Editing a minibinder against a Verrucomicrobium chaperone

An aspartate just past the end of a strand marks this site, offering a binder both its charge and its backbone. It belongs to the target, a type III secretion system chaperone from Verrucomicrobium. Structures and binding changes alike are computed predictions, not measurements.

Target sequence: MNFEDLLDLTAQELGLESLAPADTGVAALRVDDQLTVLMEKSPFNHETVAVYASLGSAPASGREAFFEVLLEAQLFDSEVAPGTSFGLLRETGEVFLNRSYALANASAEEFVEVLNQFVNWAVHWKQRLAAGVSASAGVSAAAEIEPEPALANFVRI

Starting binder, 65 residues: RRREISALPAEVLSGLVARIAGIFESSEDRDDLLERIDDLFRENENPDELAAAKAAVIRPLRRRR

Co-folded model of the target and the binder:
Amino acid sequence: MNFEDLLDLTAQELGLESLAPADTGVAALRVDDQLTVLMEKSPFNHETVAVYASLGSAPASGREAFFEVLLEAQLFDSEVAPGTSFGLLRETGEVFLNRSYALANASAEEFVEVLNQFVNWAVHWKQRLAAGVSASAGVSAAAEIEPEPALANFVRI
Amino acid sequence: RRREISALPAEVLSGLVARIAGIFESSEDRDDLLERIDDLFRENENPDELAAAKAAVIRPLRRRR
């Protein structure tokens, strides 16, 4: 399935009038007016979709401990979904959550489930960064990542 | 638990991307770049859209090197 077809079918699943890439090839979804999720065909692997969102700025101090928390959280997918990783956008100092999704054997139904999992973890980590990563250790993002079927978790605005 | 979801209009995203690309092209040092992006942040009501536009500008630039 190609990227544009995946987005068209995904829009239908979500009840949106349209979901289409801008001139840059990037499409964006707003979620609860608190998170923007970006999607594009990966410039590094044309067989995959990159799904990514900013979690906010890395702190000005205590960065070593902060990055250690993120590295530990990513190890063995312990506090992120499979295929999901943290990244630093050095140019802006922002931390991103980033997921890849294969276009081979893709389906809009599956991609909506991927988006739901991605959103749940992105919201969790965005809140942890805003509060300071140690302050919310053990807060139940895990309970949110074992969710109901993803189709029921989104409503159109 | 239900979440509200909508598509960001392509013209809004394209407009923010163009403004940020212009800042990148005209800035000579990192401090000026960050200050001008921060000014744009204060002008924009939705910081998540601004973050999305920044990422959209930067990803293609990294590929080109």
């Amino acid at each position: 399935m190609n990227f544009e077809d995946l987005l068209d079918l995904t829009a239908q699943e979500l009840g949106l009038e349209s979901l289409a890439p801008a001139d840059t090839g990037v499409a964006a979804l707003r979620v609860d007016d608190q998170l923007t999720v970006l999607m594009e065909k990966s410039p590094f692997n044309h067989e995959t979709v990159a799904v990514y969102a900013s979690l906010g700025s890395a702190p000005a101090s205590g960065r070593e401990a902060f990055f250690e928390v993120l590295l530990e959280a990513q190890l063995f997918d312990s506090e992120v979904a499979p295929g999901t990783s943290f990244g630093l956008l050095r140019e802006t100092g922002e931390v991103f959550l980033n997921r890849s999704y294969a276009l081979a054997n893709a389906s809009a139904e599956e991609f909506v489930e991927v988006l739901n999992q991605f959103v749940n973890w992105a919201v969790h980590w965005k809140q942890r960064l805003a509060a300071g990563v140690s302050a919310s250790a053990g807060v139940s993002a895990a309970a949110e990542i074992e969710p109901e079927p993803a189709l029921a978790n989104f409503v159109r605005i | 638990r239900r979440r509200e979801i909508s598509a960001l209009p392509a013209e809004v995203l394209s407009g923010l991307v163009a403004r940020i690309a212009g800042i990148f092209e005209s800035s000579e040092d990192r401090d000026d770049l960050l200050e001008r992006i921060d000014d744009l942040f204060r002008e924009n009501e939705n910081p998540d859209e601004l973050a999305a536009a920044k990422a959209a500008v930067i990803r293609p630039l990294r590929r080109r090197r």

That aspartate, target Asp32, begins in a salt bridge with binder Arg3. The binder's short strand pairs with the target backbone at Arg30, its first helix lies by the loop around target Ala22, and its third helix crosses the target's sheet. Each mutant is made from the best design so far, the template, and its edits are discarded unless it replaces that template.

Mutant 1. The p.Ile58Leu/p.Arg62Glu mutant is predicted to bind about as well as the template. In the third helix, Ile58 rests against target Leu89 and Glu91, whereas leucine only grazes Leu89. Binder Arg62 brushes the same region, and glutamate makes no lasting contact. These contacts seem to leave some room for variation.

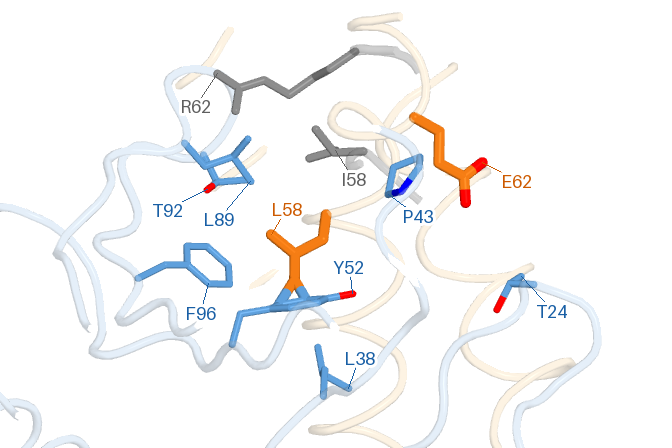
The p.Ile58Leu/p.Arg62Glu edits near target Tyr52, Leu89 and Phe96, with old side chains gray, new ones orange and target residues blue. Here and below, any dashes link polar atoms that lie close in one sampled model; the text counts only contacts that most of the models share.

Mutant 2. The p.Ser14Val/p.Asp48Lys change is predicted to hurt binding. Binder Ser14 lightly touches target Ala22 and Asp23, while Asp48 hydrogen-bonds to the backbone of target Leu35 and pairs with Lys126. The mutant cannot be placed reliably. Lysine facing lysine could repel, but the valine may also contribute.

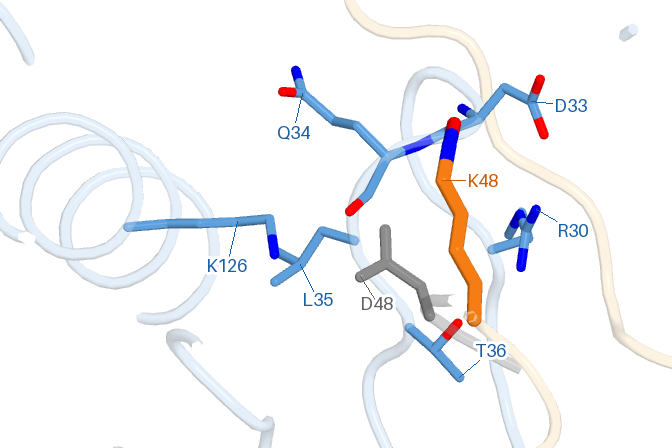
The p.Asp48Lys edit with target Arg30, Leu35 and Lys126.

Mutant 3. The binder with p.Ser14Leu/p.Arg30Gln/p.Ala52Gln is a weaker predicted hit than the template. Binder Arg30, in the second helix, hydrogen-bonds to the backbone of target Arg90, and Ala52 sits against target Thr36 and Leu38. Larger side chains at 14 and 52 might crowd the interface, though the mutant's position is too uncertain to tell.

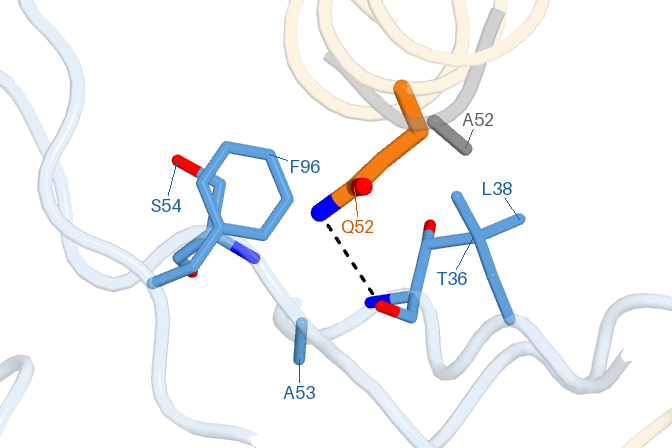
The p.Ala52Gln edit with target Thr36, Leu38 and Ser54.

Mutant 4. With p.Arg1Thr/p.Glu4Arg, predicted binding is essentially unaffected. Binder position 1 only skims the target with either side chain. Arg4 gives up the packing of Glu4 on target Ile157 but keeps the hydrogen bonds to Asp32. These use the binder's backbone, which probably explains why a charge reversal is tolerated.

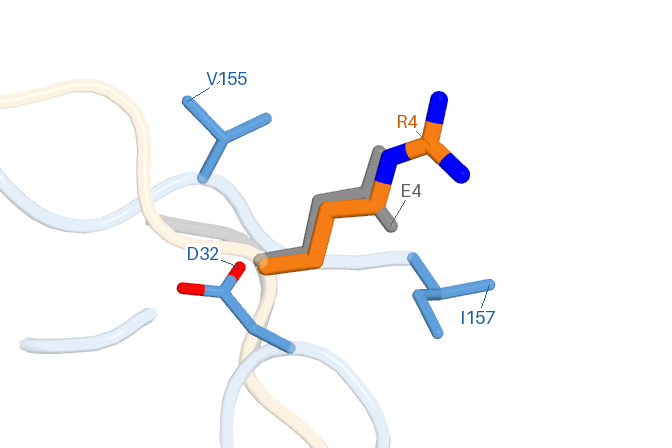
The p.Glu4Arg edit with target Asp32, Val155 and Ile157.

Mutant 5. The prediction for p.Asp48Ser/p.Ile58Thr is no real change in binding. Serine removes the charge that pairs with target Lys126, and threonine offers less hydrophobic surface to target Leu89. The modelled placement is doubtful, so contacts cannot explain the tie.

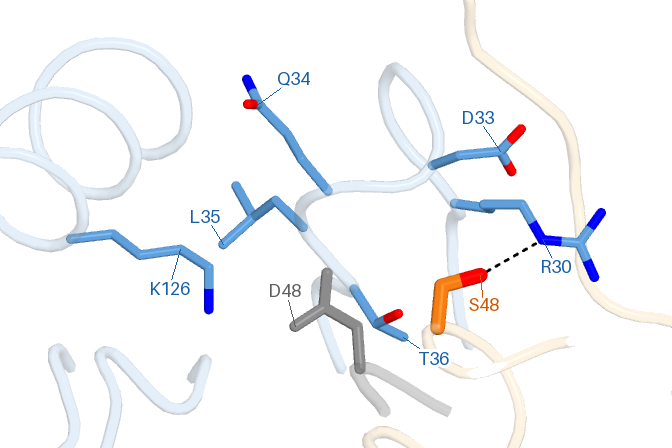
The p.Asp48Ser edit with target Arg30, Leu35 and Lys126.

Mutant 6. The p.Arg1Gly/p.Glu4Tyr mutant is expected to match the template as a binder. Gly1 remains marginal. Tyr4 keeps the backbone bonds to target Asp32 and lies on Val155 as well as Ile157, while binder Arg3 gains target Val123. The extra packing brings no evident benefit.

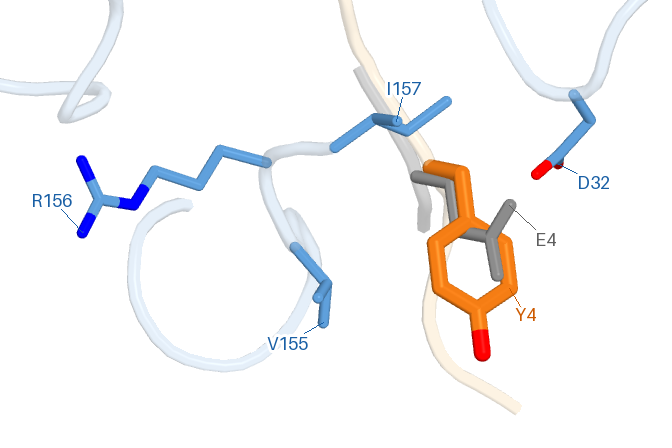
The p.Glu4Tyr edit with target Asp32, Val155 and Ile157.

Mutant 7. The p.Ser14Pro/p.Asn46Gln change hurts modelled binding. Binder Asn46 only brushes target Arg30 and Asp33, and no dependable pose emerges for the mutant. Proline can disrupt a helix, but valine and leucine at 14 also appear in losing mutants, so a shared cause could be the loss of a polar side chain beside target Asp23.

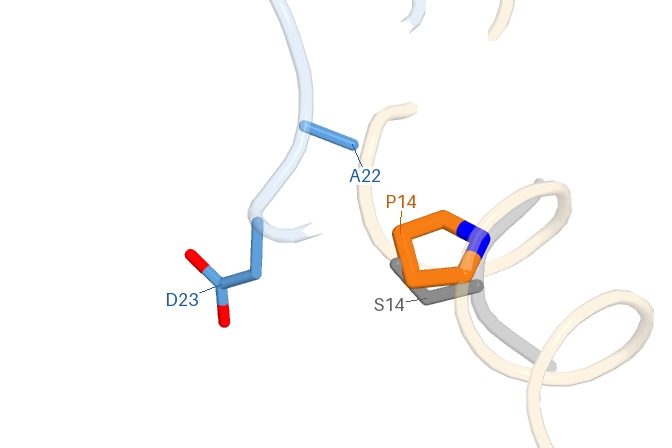
The p.Ser14Pro edit with target Ala22 and Asp23.

Mutant 8. The binder with p.Glu4Gly/p.Val17Phe/p.Arg30Asp is a stronger predicted hit and becomes the template. In the first helix, Val17 reaches only target Thr24, whereas phenylalanine spreads over Ala22, Thr24 and Val26. Gly4 keeps the backbone bonds to target Asp32, and binder Asp30 gives up the bond to target Arg90. Elsewhere, binder Ala7 gains target Leu19. The ring's wider coverage is a plausible cause, although no edit is tested alone.

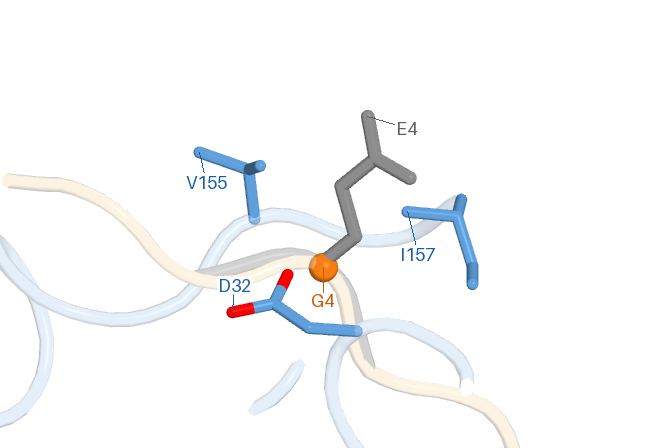
The p.Glu4Gly edit with target Asp32, Val155 and Ile157.

Mutant 9. With p.Ser6Trp/p.Ala55Gly/p.Arg59Tyr, predicted binding suffers badly. In the template, Ser6 pairs its backbone with target Arg30, Ala55 lies on target Tyr52 and Phe96, and Arg59 forms a salt bridge with target Glu40. The mutant has no trustworthy pose. Bulk on the strand, a helix loosened by glycine and the missing charge could each matter.

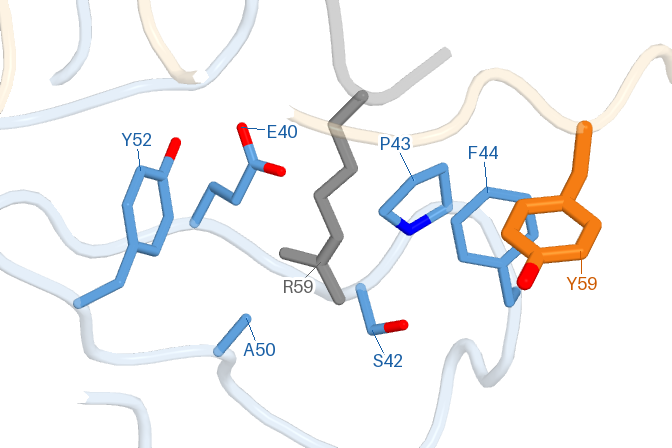
The p.Arg59Tyr edit laid onto the earlier design's pose, with target Glu40, Pro43 and Phe44.

Mutant 10. The computed verdict on p.Gly4Tyr/p.Ala10Leu/p.Ala55Trp is a loss in binding. Tyr4 adds target Val155, Leu10 turns a faint touch into packing on target Ala20 and Ala22, and Trp55 keeps target Tyr52 but trades Phe96 for Leu89. Meanwhile binder Ala7 loses target Leu19, and Phe17 loses Ala22. Since Tyr4 is tolerated in mutant 6, the added bulk at 10 or 55 is the likelier problem.

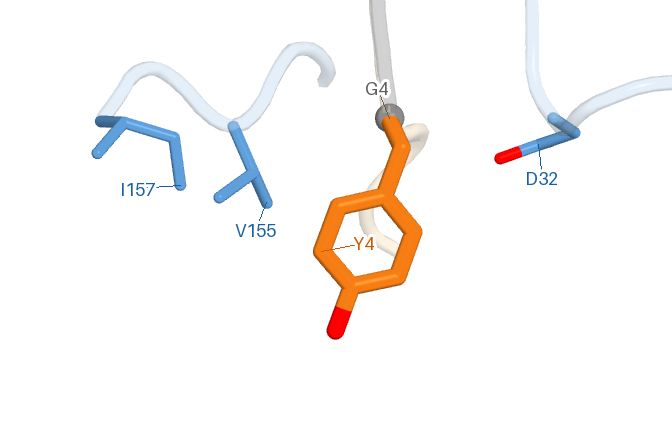
The p.Gly4Tyr edit with target Asp32, Val155 and Ile157.

Mutant 11. The p.Arg3Ile/p.Ala51Trp mutant is modelled as a weaker binder than the template. Arg3 lies along target Val31, Val119, Val123 and Phe154, pairs with Asp32 and hydrogen-bonds to Asn120. Isoleucine cannot supply those polar side-chain bonds. Tryptophan may also crowd target Ser54, Glu94 and Phe96, which Ala51 just reaches, but the new pose is uncertain.

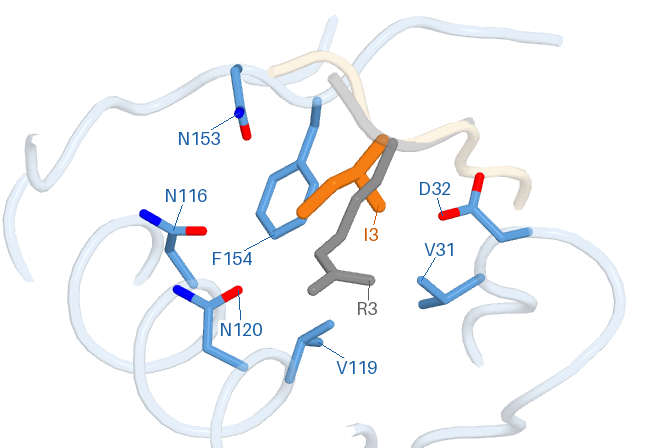
The p.Arg3Ile edit with target Asp32, Val119, Asn120 and Phe154.

Mutant 12. The p.Arg3Gly/p.Glu49Asp change is expected to hurt binding. Glycine removes the whole side chain that lies between target Asp32 and Phe154, and the binder is no longer placed with confidence. The other edit merely shortens a residue that grazes target Arg30 and Thr36, so losing the arginine probably matters more.

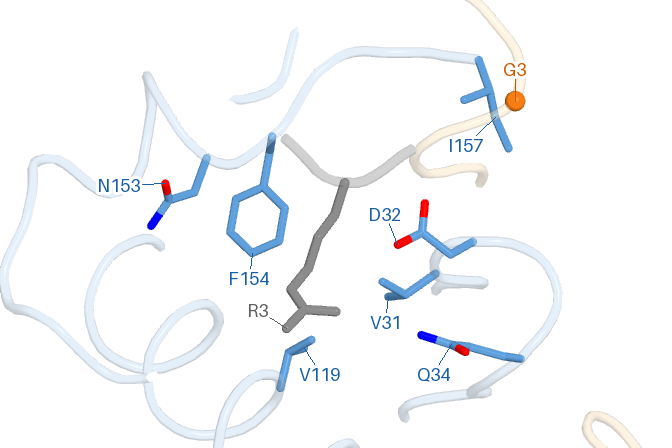
The p.Arg3Gly edit laid onto the earlier design's pose, with target Val31, Asp32 and Phe154.

Mutant 13. The binder with p.Ile5Leu/p.Leu8Phe/p.Lys54Gln is a far weaker predicted hit. Ile5 fits against target Leu29, Val31 and Phe154, Leu8 covers target Ala28 and Arg30, and Lys54 pairs with target Glu94. No reliable pose remains. Leucine suits strands less well than isoleucine, phenylalanine needs more room and glutamine is uncharged, so any of the edits could be responsible.

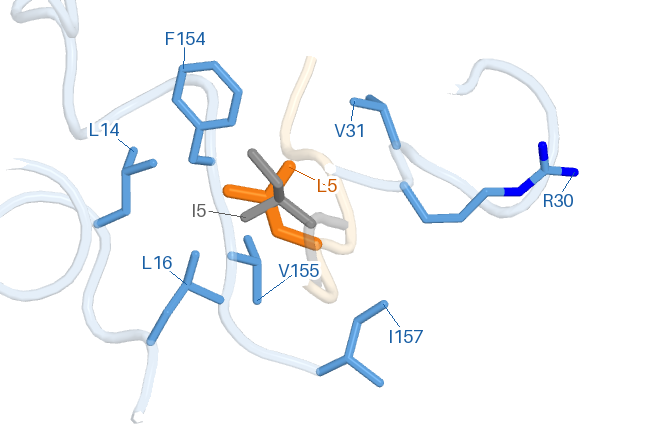
The p.Ile5Leu edit with target Leu14, Val31 and Phe154.

Mutant 14. With p.Leu13Ala/p.Ala52Lys, modelled binding suffers severely. Binder Leu13 covers target Ala22, Ala27 and Ala28, and Ala52 rests on target Leu38. The first edit would strip hydrophobic cover and the second would put a long, charged side chain against the sheet. Both explanations are inferences, since the mutant's placement is unreliable.

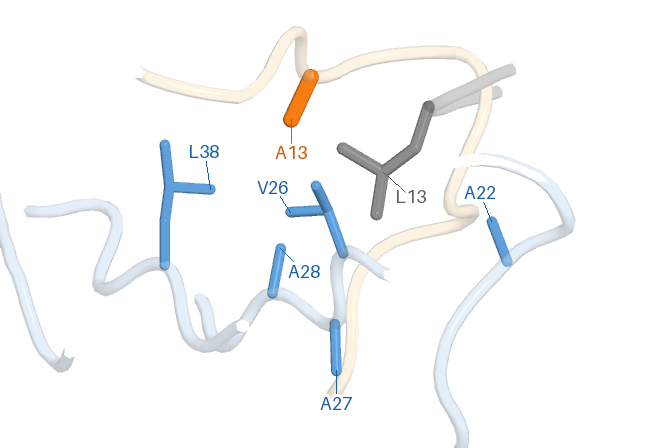
The p.Leu13Ala edit with target Ala22, Ala27 and Ala28.

Mutant 15. The prediction for p.Leu8Ile/p.Phe17Tyr/p.Ala52Asn is little change in binding. Ile8 holds target Ala28 but releases Arg30, which now pairs with binder Asp48. Tyr17 covers the same residues as phenylalanine. Asn52 keeps target Leu38, adds Ala53 and hydrogen-bonds to the backbone of Thr36 and Ser54. Those bonds may only repay the cost of taking an amide out of water.

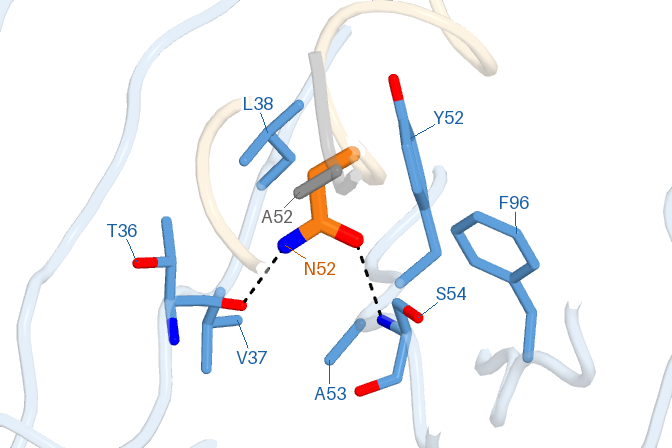
The p.Ala52Asn edit with target Thr36, Leu38, Ala53 and Ser54.

Mutant 16. The p.Arg3Glu/p.Phe41His mutant is predicted to bind far more weakly than the template. Glutamate would put a negative charge beside target Asp32, where arginine forms a salt bridge. Binder Phe41 has no persistent target contact, so histidine might act through the binder's own fold. The pose is again in doubt, as with the other replacements of Arg3.

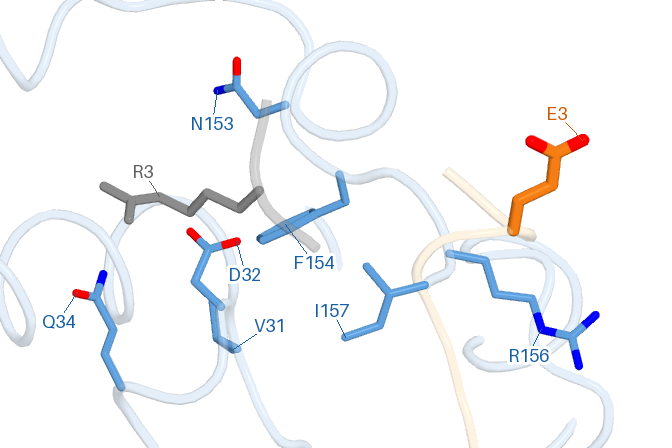
The p.Arg3Glu edit laid onto the earlier design's pose, with target Val31, Asp32 and Phe154.

Mutant 17. The p.Leu8Ile/p.Ser14Asn change greatly helps predicted binding, and both edits enter the template. Ser14 by now hydrogen-bonds to the backbone of target Asp23, and asparagine keeps such a bond while also packing on Ala22 and Asp23. Ile8 again releases target Arg30, which binder Asp48 takes in place of Lys126, and binder Ile5 gains target Leu14. The tie with Ile8 in mutant 15 points toward Asn14, though the other edits there leave the credit unsettled.

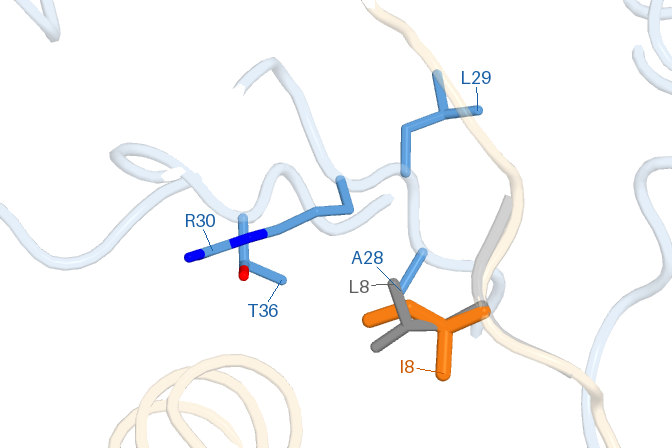
The p.Leu8Ile edit with target Ala28, Leu29 and Arg30.

Mutant 18. The binder with p.Val12Glu/p.Ala52Asn is a much weaker predicted hit. Val12 has no regular target contact, but Glu12 pairs with target Arg30, as does binder Glu49, while Asp48 returns to target Lys126. Binder Ile5 loses target Leu14. Ala52 only grazes target Leu38, whereas Asn52 repeats its contacts from mutant 15. Asn52 is tolerated there, so the rearranged charges are suspect, but the contacts do not fully explain so large a drop.

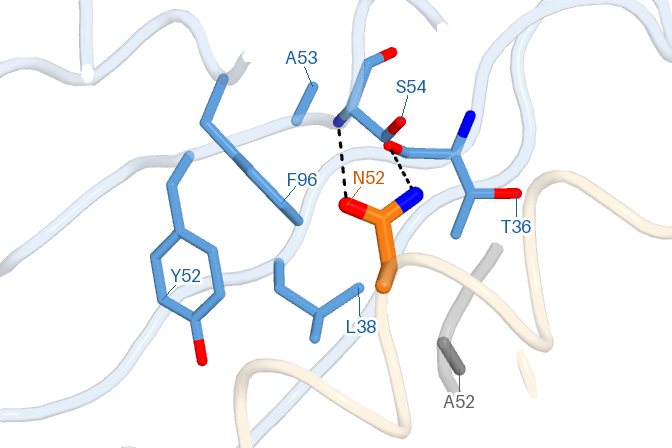
The p.Ala52Asn edit with target Thr36, Leu38, Ala53 and Ser54.

The best design overall is mutant 17, carrying p.Glu4Gly/p.Leu8Ile/p.Ser14Asn/p.Val17Phe/p.Arg30Asp. It is predicted to bind far better than the starting design, with a confidently modelled interface.

Final sequence: RRRGISAIPAEVLNGLFARIAGIFESSEDDDDLLERIDDLFRENENPDELAAAKAAVIRPLRRRR

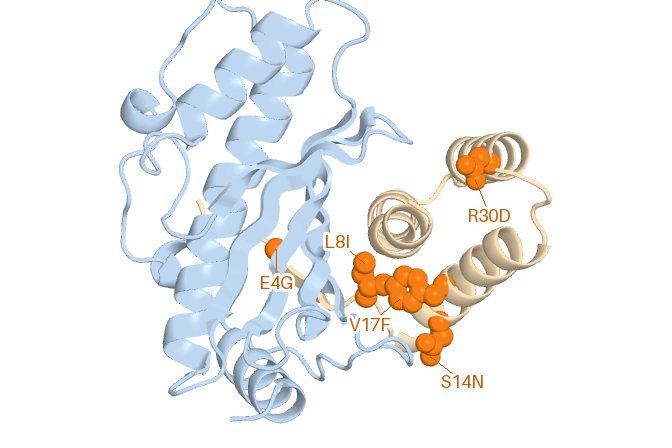
The whole final complex, with the target pale blue, the binder pale orange and side chains that differ from the start as orange spheres.

Because the edits come in groups, the preferences at single positions are inferences. Along the binder's opening segment, the predictions favor arginine at 3, beside target Asp32, Asn120 and Phe154, and isoleucine at 5, against target Leu29, Val31 and Phe154. Backbone bonds from positions 4, 6 and 8 align this segment. Position 4 accepts varied side chains, and 8 suits isoleucine or leucine.

Around target Ala22, they favor leucine at binder position 13, a small polar residue at 14, preferably asparagine, and an aromatic ring at 17. In the third helix, they favor alanine at 51 and 55, alanine or possibly asparagine at 52, and a hydrophobic residue at 58. Binder Asp48, Lys54 and Arg59 complement target Arg30, Glu94 and Glu40, respectively.

The predictions argue against replacing binder Arg3, shrinking Leu13, putting nonpolar residues at 14, adding an acid at 12, or placing long or bulky side chains at 51, 52 and 55. Extra packing or a new salt bridge does not by itself improve predicted binding, particularly when existing contacts are displaced.